A nanobody against holo-[acyl-carrier-protein] synthase

The target is holo-[acyl-carrier-protein] synthase from Lactobacillaceae, the enzyme that attaches a phosphopantetheine arm to acyl carrier protein.

Target sequence: MIKGLGVDIAEIDRVRKIYGKHPKFVDKILNPDEIEVFDSLNTEKQKMTYLTGRFSSKESFTKAMGTGLGKIGFHDLSILNHPSGQPYIKTDIFDGNIQISISDTDELVITEVIIEEE

The site centers on a hydrophobic patch formed by the target's helical residues Ile18, Phe25, Phe55 and Phe74. Around it lie a strand from Asp8 to Glu11, a glycine-rich loop from Gly66 to Gly73, and the charged Arg14, Lys21 and Glu59.

Starting nanobody: QVQLVESGGGVVQPGRSLRLSCAASGFTYSGFEEGWYRQAPGKQRELVASIISIVDEPNYADSVKGRFTISRDNSKNTMYLQMNSLKPEDTAVYYCARGNRLVTFRAGNVDYWGQGTQVTVSS

The predicted pose of the binder on its target:
Amino acid sequence: MIKGLGVDIAEIDRVRKIYGKHPKFVDKILNPDEIEVFDSLNTEKQKMTYLTGRFSSKESFTKAMGTGLGKIGFHDLSILNHPSGQPYIKTDIFDGNIQISISDTDELVITEVIIEEE
Amino acid sequence: QVQLVESGGGVVQPGRSLRLSCAASGFTYSGFEEGWYRQAPGKQRELVASIISIVDEPNYADSVKGRFTISRDNSKNTMYLQMNSLKPEDTAVYYCARGNRLVTFRAGNVDYWGQGTQVTVSS
């Protein structure tokens, strides 16, 4: 049974400008396991899309939980990838099933999170 | 549910100062960008000042630069607008605004609004 749904949209160029002026923005959003992936990406475009997608995914998760980011911090969850490339959420704050999808263009990232009971 | 409550509005003479406060209650999240909009009679709501909370970066409309200062007290989850050297043109209803998304901060993208506080600067 679906318990919550969160959707979010984010502008990659907005993130690019913030990161360019405040590089420590990465540390405020990503956990070490996510930073490891971020650092491994080969292009600025890939890095900005990744950072935007992780921020947006965390916002979508908190919307699905119904609490917003104020009670759930950026470091309470990580969005990682299975070997297949499919994203998943690693977190201790929800025990049910969590589904996530991430889509992007050159300009935008759209994320969706569904939480459900087994 | 987030509730934004403005206070500190009033009637003042030109050249005087006011300090507006915006307290967030029913707190469930921190906004990504927060700010103040104003709306004069017959005009569209316009951005006055904003702050990107996570990096503490303020931005100002050209019409208020050097006169207004936005700040935030994170311990009280309260945002302030210090308005110095007030002019009759500053007369408006002032609204707190909060955006959670990584998008351009404009009225159409605001996620939550306060109820507004009247500021009147009369000669």
């Amino acid at each position: 049974m679906i318990k919550g749904l969160g959707v979010d949209i984010a502008e990659i160029d907005r993130v690019r400008k913030i990161y360019g002026k405040h590089p420590k923005f990465v540390d405020k959003i990503l956990n070490p396991d996510e930073i490891e992936v971020f650092d491994s990406l080969n292009t600025e475009k890939q890095k900005m899309t990744y950072l935007t997608g992780r921020f947006s995914s965390k916002e979508s998760f908190t919307k699905a939980m119904g609490t917003g980011l104020g009670k759930i911090g950026f470091h309470d969850l990580s969005i990682l990838n299975h070997p297949s490339g499919q994203p998943y959420i690693k977190t201790d704050i929800f025990d049910g099933n969590i589904q996530i999808s991430i889509s992007d263009t050159d300009e935008l990232v759209i994320t969706e999170v569904i939480i459900e009971e087994e | 549910q987030v509730q934004l409550v403005e206070s500190g509005g009033g009637v003042v003479q030109p050249g005087r100062s006011l300090r507006l406060s915006c307290a967030a209650s029913g707190f469930t999240y921190s906004g990504f960008e927060e700010g103040w909009y104003r709306q004069a009679p017959g005009k569209q709501r316009e951005l006055v000042a904003s702050i990107i909370s996570i990096v503490d970066e303020p931005n100002y409309a050209d019409s208020v630069k050097g006169r207004f200062t936005i700040s935030r007290d994170n311990s009280k989850n309260t945002m302030y607008l210090q308005m110095n050297s007030l002019k009759p043109e500053d007369t408006a209803v002032y609204y707190c605004a909060r955006g959670n998304r990584l998008v351009t901060f404009r009225a159409g993208n605001v996620d939550y609004w306060g109820q507004g506080t009247q500021v009147t600067v009369s000669s």

The binder has 123 residues, numbered sequentially rather than by an antibody scheme. Its Phe32 in CDR1 and Ile52, Ile54 and Val55 in CDR2 cover the patch, while CDR3 meets the strand. Every structure and binding outcome here is computed, and none is measured. Each step applies a pair of swaps to the template, the best design so far. Swapped residues are always the binder's, and the residues they touch are the target's.

The first step combines Thr28→Ser in CDR1 with Leu102→His in CDR3. Thr28 rests on Thr67, while Leu102 contacts Ala10, Val15 and Phe55 and shares a backbone hydrogen bond with Glu11. Predicted affinity decreases, and the template stays. Ser28 only grazes the loop. His102 hydrogen-bonds to Asp8 and reaches Glu59 but leaves Val15, and the binder's Phe32 loses Phe25. The new polar contact may not repay the lost packing.

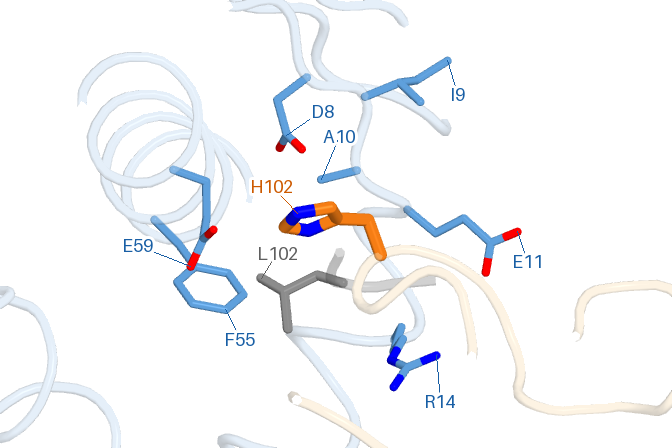
Leu102→His, with the old side chain in gray, the new one in orange, and target residues including Asp8, Glu11, Phe55 and Glu59 in blue. The close-ups each come from a single predicted structure, whose polar contacts are dashed; some don't hold up in repeat predictions, and the text doesn't count them.

Next come Tyr29→Phe and Val103→Glu. Tyr29 only brushes Lys71, and Val103 lies against Glu11. Versus the template, the variant is predicted to bind worse and is dropped. Phe29 settles among Glu59, Thr62, Ile72, Gly73 and Phe74, while Glu103 adds contact with Ile9 and a backbone hydrogen bond to Arg14. Placing an acid beside the target's Glu11 may offset these gains.

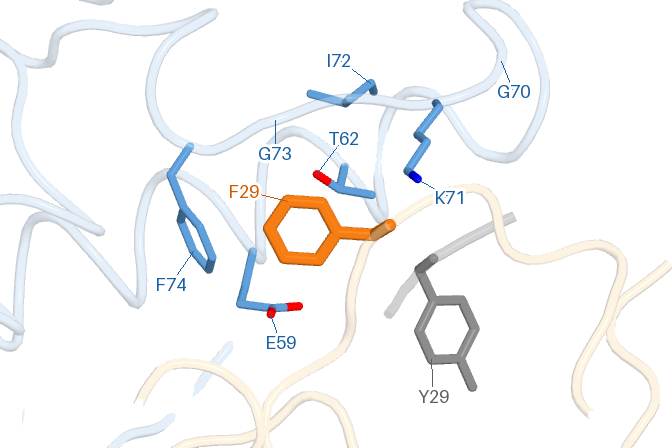
Tyr29→Phe beside target Glu59, Thr62 and Gly70 through Phe74.

The following step pairs Ser30→Pro with Asn100→Asp. Ser30 has no lasting contact, and Asn100 skims Phe55 and Glu59. When the swaps are modeled, the complex is stabilized, and the variant becomes the template. Neither new residue engages the target much, but the binder's Gly26 and Tyr29 gain backbone hydrogen bonds to Lys71 and Gly70, respectively. Proline may hold CDR1 in a shape that suits the target loop, although its effect cannot be separated from that of Asp100.

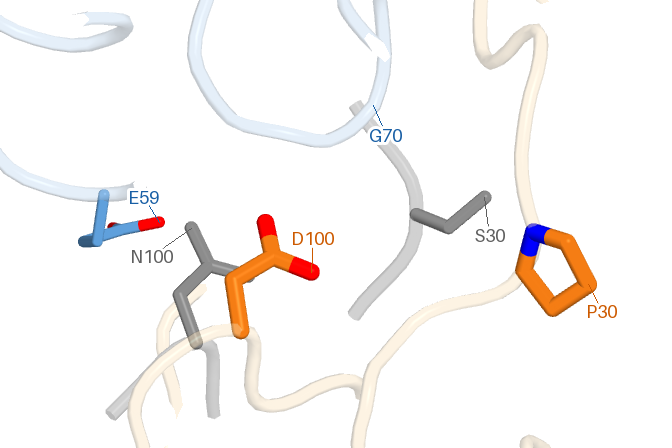
Asn100→Asp and Ser30→Pro with target Glu59 and Gly70.

Tyr29→His is then tried with Leu102→Ala. Tyr29 now runs along Gly70 to Gly73, and Leu102 touches Arg14, Val15 and Phe55. The variant is predicted to bind more tightly than the template and replaces it. His29 sits on Thr62, Ala102 retains Phe55 and the backbone bond to Glu11, and the binder's Val55 gains Ile18. CDR1 gives up its hydrogen bonds to Gly70 and Lys71, so these appear dispensable. Smaller side chains may let the loops seat more comfortably.

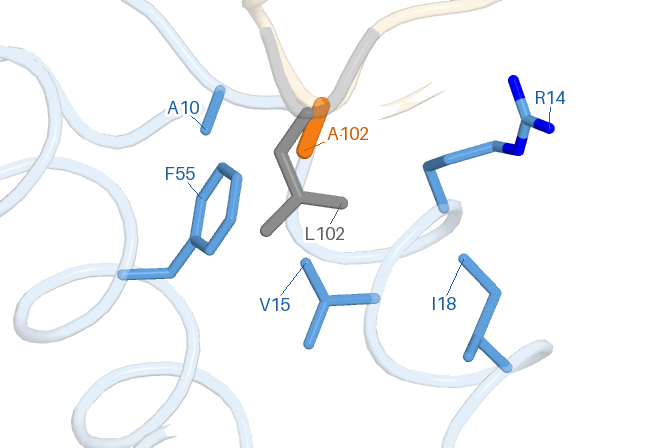
Leu102→Ala among target Ala10, Arg14, Val15, Ile18 and Phe55.

The next swaps are Thr28→Gln and Asp100→Phe. Thr28 contacts Thr67 and Gly70 and pairs its backbone with Ile72, while Asp100 sits near the similarly charged Glu59. Next to the template, the variant is expected to bind worse, and it is set aside. Gln28 keeps only Thr67, and Phe100 hardly reaches Phe55 or Glu59. A looser hold on the loop may outweigh any relief of charge repulsion.

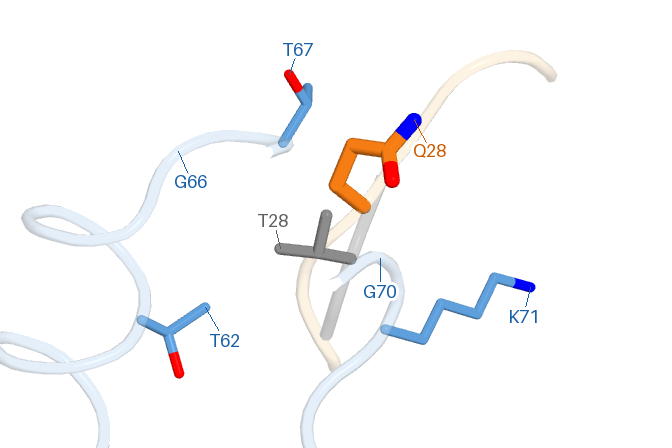
Thr28→Gln near target Thr62, Gly66, Thr67, Gly70 and Lys71.

Thr28→Val and Thr104→Val each exchange a hydroxyl for a methyl. Thr28 holds the loop as before, and Thr104 hydrogen-bonds to Glu11 through both backbone and side chain. Predicted binding is severely impaired, and neither swap is kept. The variant has no reliable placement on the target, so its contacts cannot be read. Since valine nearly matches threonine in shape, one or both hydroxyls probably matter.

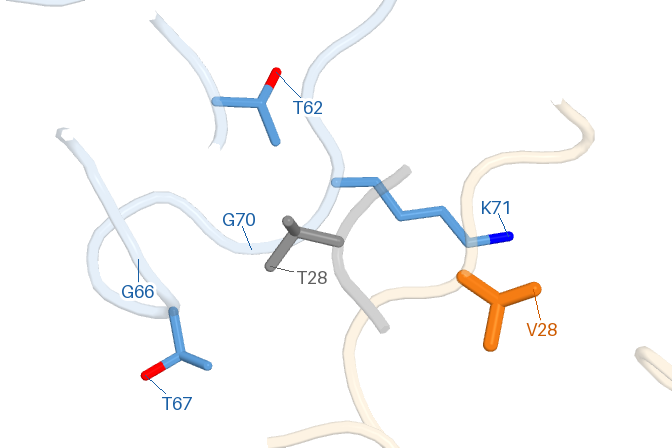
Thr28→Val, laid onto the template's pose, near target Gly66, Thr67 and Gly70.

His29→Tyr and Asp100→Asn restore starting residues. His29 touches Thr62, and Asp100 lies near Glu59. With the template as reference, computed affinity falls sharply, so the template stands. Tyr29 now meets Glu59 and Phe74, and Asn100 makes only glancing contact. As with phenylalanine earlier, a large ring may fit poorly beside the target's Glu59, though the loss of Asp100 could also contribute.

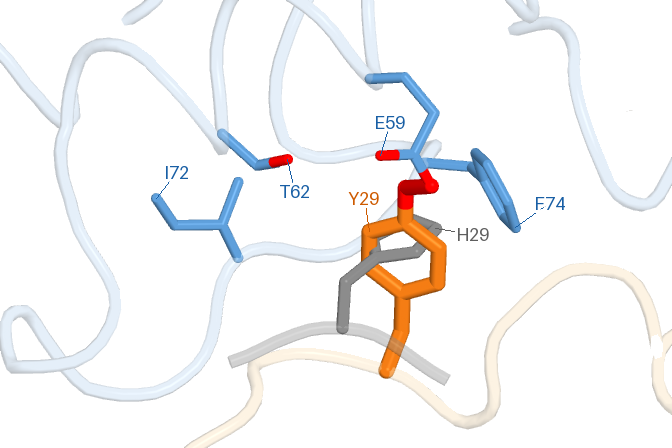
His29→Tyr with target Glu59, Thr62, Ile72 and Phe74.

Phe32→Ser and Glu33→Met alter neighbors in CDR1. Phe32 nestles among Arg14, Ile18, Phe25 and Phe55, and Glu33 forms a salt bridge with Arg14. Against the template, the variant is predicted to bind far worse and is discarded. No dependable pose emerges. Removing both the ring that covers the hydrophobic patch and the adjacent charge pair is the likely cause.

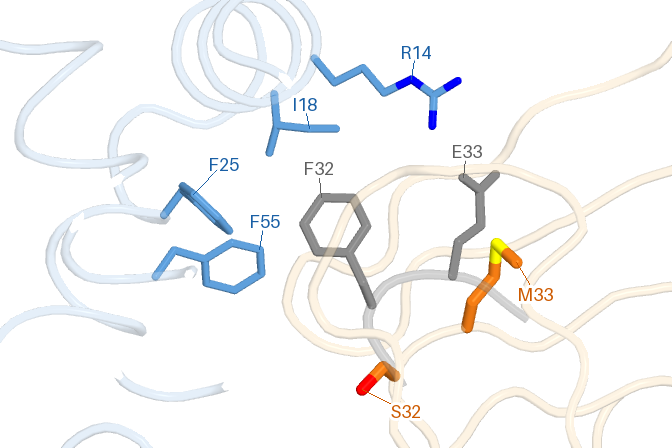
Phe32→Ser and Glu33→Met with target Arg14, Ile18, Phe25 and Phe55.

Another step joins Phe32→Val to Val103→Arg, replacing the same ring and the CDR3 residue that leans on Glu11. The modeled complex is strongly destabilized, and the template is unchanged. The binder's position is again uncertain. Valine is hydrophobic but may be too short to span the patch, and arginine could be unwelcome near the target's Arg14.

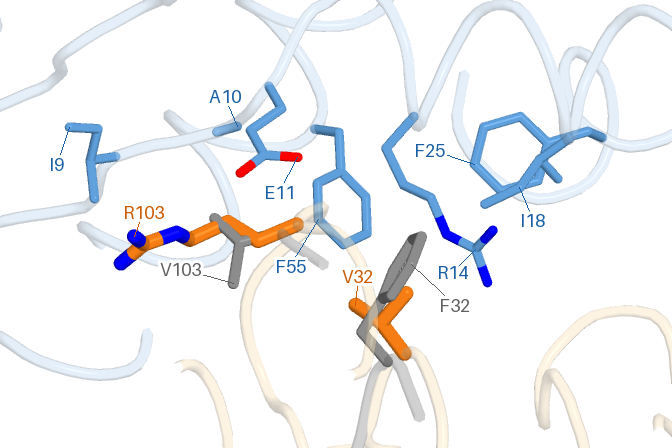
Phe32→Val and Val103→Arg with target residues including Glu11, Arg14, Phe25 and Phe55.

Asp100→Glu and Thr104→Ile both fall in CDR3, where Asp100 neighbors Glu59 and Thr104 bonds to Glu11. The variant is predicted to bind less tightly than the template and is not kept. Glu100 scarcely meets Glu59. Ile104 preserves the backbone hydrogen bond but cannot make the side-chain one, which again suggests a role for the threonine hydroxyl.

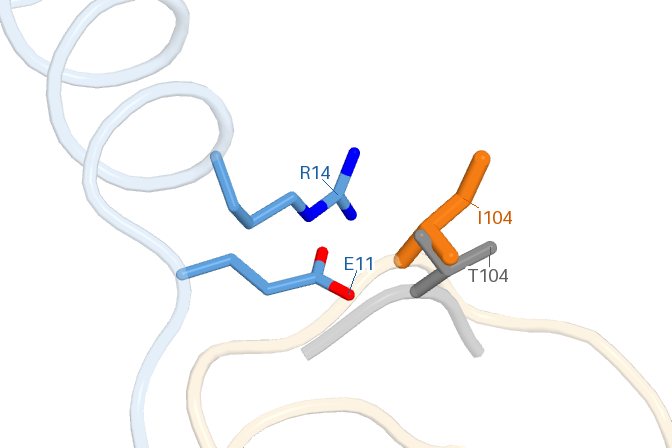
Thr104→Ile beside target Glu11 and Arg14.

Ile54→Asn in CDR2 comes with Val103→Ile. Ile54 lies against Phe25, Lys28, Ile29, Phe55 and Phe74, and Val103 against Glu11. Compared with the template, the variant is expected to bind much worse, and it is dropped. It yields no trustworthy pose. A polar amide in such oily surroundings seems a likelier cause than the conservative swap at 103, but neither is tested alone.

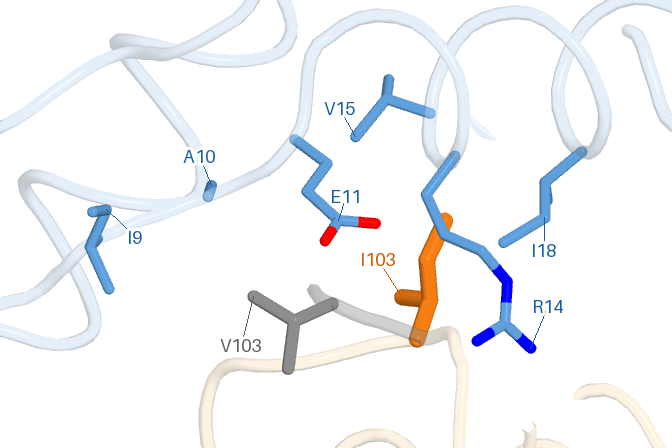
Val103→Ile, laid onto the template's pose, near target Ile9, Ala10, Glu11 and Arg14.

Ala102→Ile is paired with Phe105→Met. Ala102 touches Phe55 and bonds to the Glu11 backbone, while Phe105 just brushes Arg14. Modeled binding is greatly impaired, and the template remains. Ile102 adds Ala10, Arg14 and Val15, Met105 stays marginal, and the binder's Phe32 loses Phe25. Bulk at 102 may shift the binder enough to disturb its central packing.

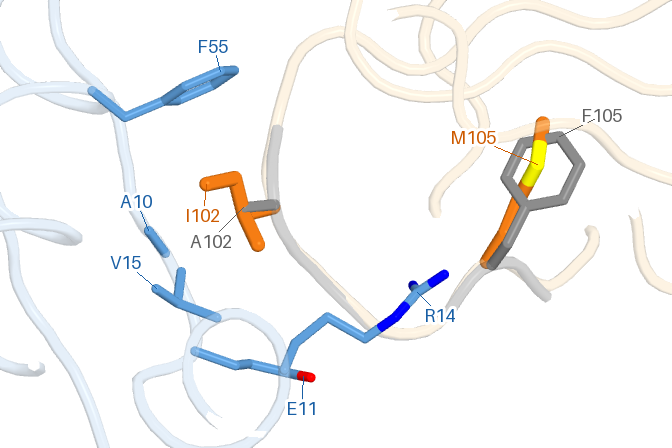
Ala102→Ile and Phe105→Met with target Ala10, Glu11, Arg14, Val15 and Phe55.

His29→Ser and Ser53→Leu follow. His29 rests on Thr62, and Ser53 in CDR2 has no consistent contact. Predicted affinity increases, making this variant the template. Ser29 keeps Thr62, Leu53 finds no steady partner, and the binder's Pro30 now meets Phe74. The smaller residue at 29 may let CDR1 settle closer, while the contacts reveal no role for Leu53.

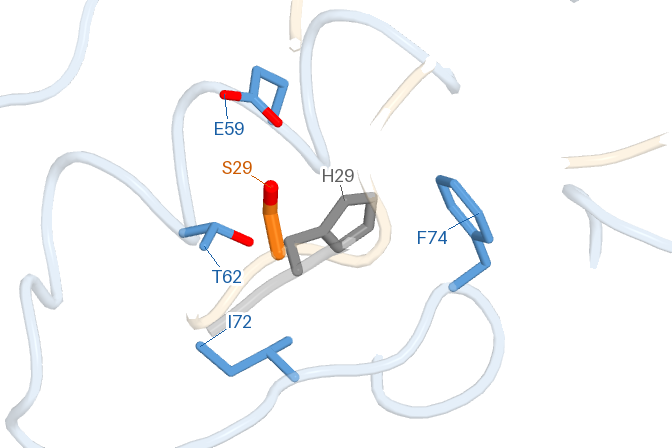
His29→Ser with target Glu59, Thr62, Ile72 and Phe74.

The next step makes Pro30→Glu and Arg101→Gly. Pro30 sits on Phe74, and Arg101 lightly touches Asp8, Ile9, Phe55 and Lys63. Versus the template, the variant is predicted to bind far worse and is set aside. Glu30 contacts Gly73 and Phe74, and Gly101 remains peripheral. These small changes do not explain the drop, though losing proline and adding glycine could loosen both loops.

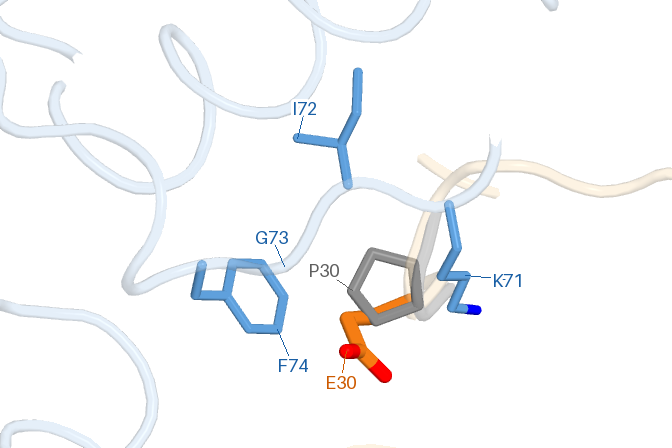
Pro30→Glu beside target Lys71 through Phe74.

Pro30→Ser and Ala102→Leu bring back starting residues where the template touches Phe74 and Phe55, respectively. When they are modeled, the complex is destabilized, and neither is carried forward. Ser30 still reaches Phe74 and Leu102 regains Ala10 and Val15, but the binder's Ile54 loses Phe55. Once more, extra contact at 102 seems to cost packing elsewhere, and a more flexible CDR1 may add to the loss.

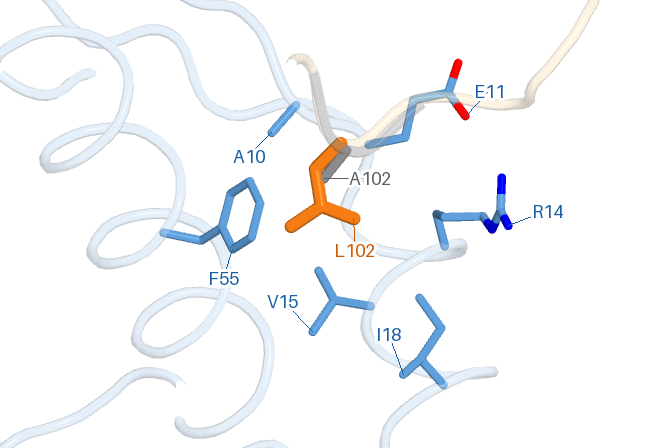
Ala102→Leu among target Ala10, Glu11, Arg14, Val15, Ile18 and Phe55.

The best design overall carries Tyr29→Ser, Ser30→Pro, Ser53→Leu, Asn100→Asp and Leu102→Ala. It is predicted to bind far better than the start, with a confidently modeled interface.

Final sequence: QVQLVESGGGVVQPGRSLRLSCAASGFTSPGFEEGWYRQAPGKQRELVASIILIVDEPNYADSVKGRFTISRDNSKNTMYLQMNSLKPEDTAVYYCARGDRAVTFRAGNVDYWGQGTQVTVSS

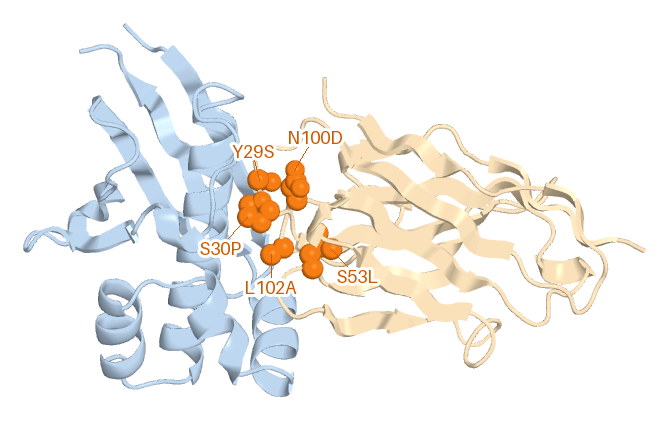
The whole final complex, with the target in pale blue, the binder in pale orange and the side chains that differ from the start as orange spheres.

The predictions favor a binder that covers the helical patch with an aromatic Phe32 and aliphatic Ile52, Ile54 and Val55. At the rim, its Glu33 and Glu57 pair with the target's Arg14 and Lys21, although binder positions 52, 55 and 57 are never varied. Threonine is favored at 28, against the glycine-rich loop, and at 104, where its hydroxyl bonds to the target's Glu11. So are small side chains at 29 and 102, proline at 30 and, for reasons the contacts leave unclear, aspartate at 100. Because all swaps come in pairs, each preference is an inference. The changes to avoid are shrinking 32, making 54 polar, removing the threonine hydroxyls, and enlarging 29 or 102 even when that adds contacts.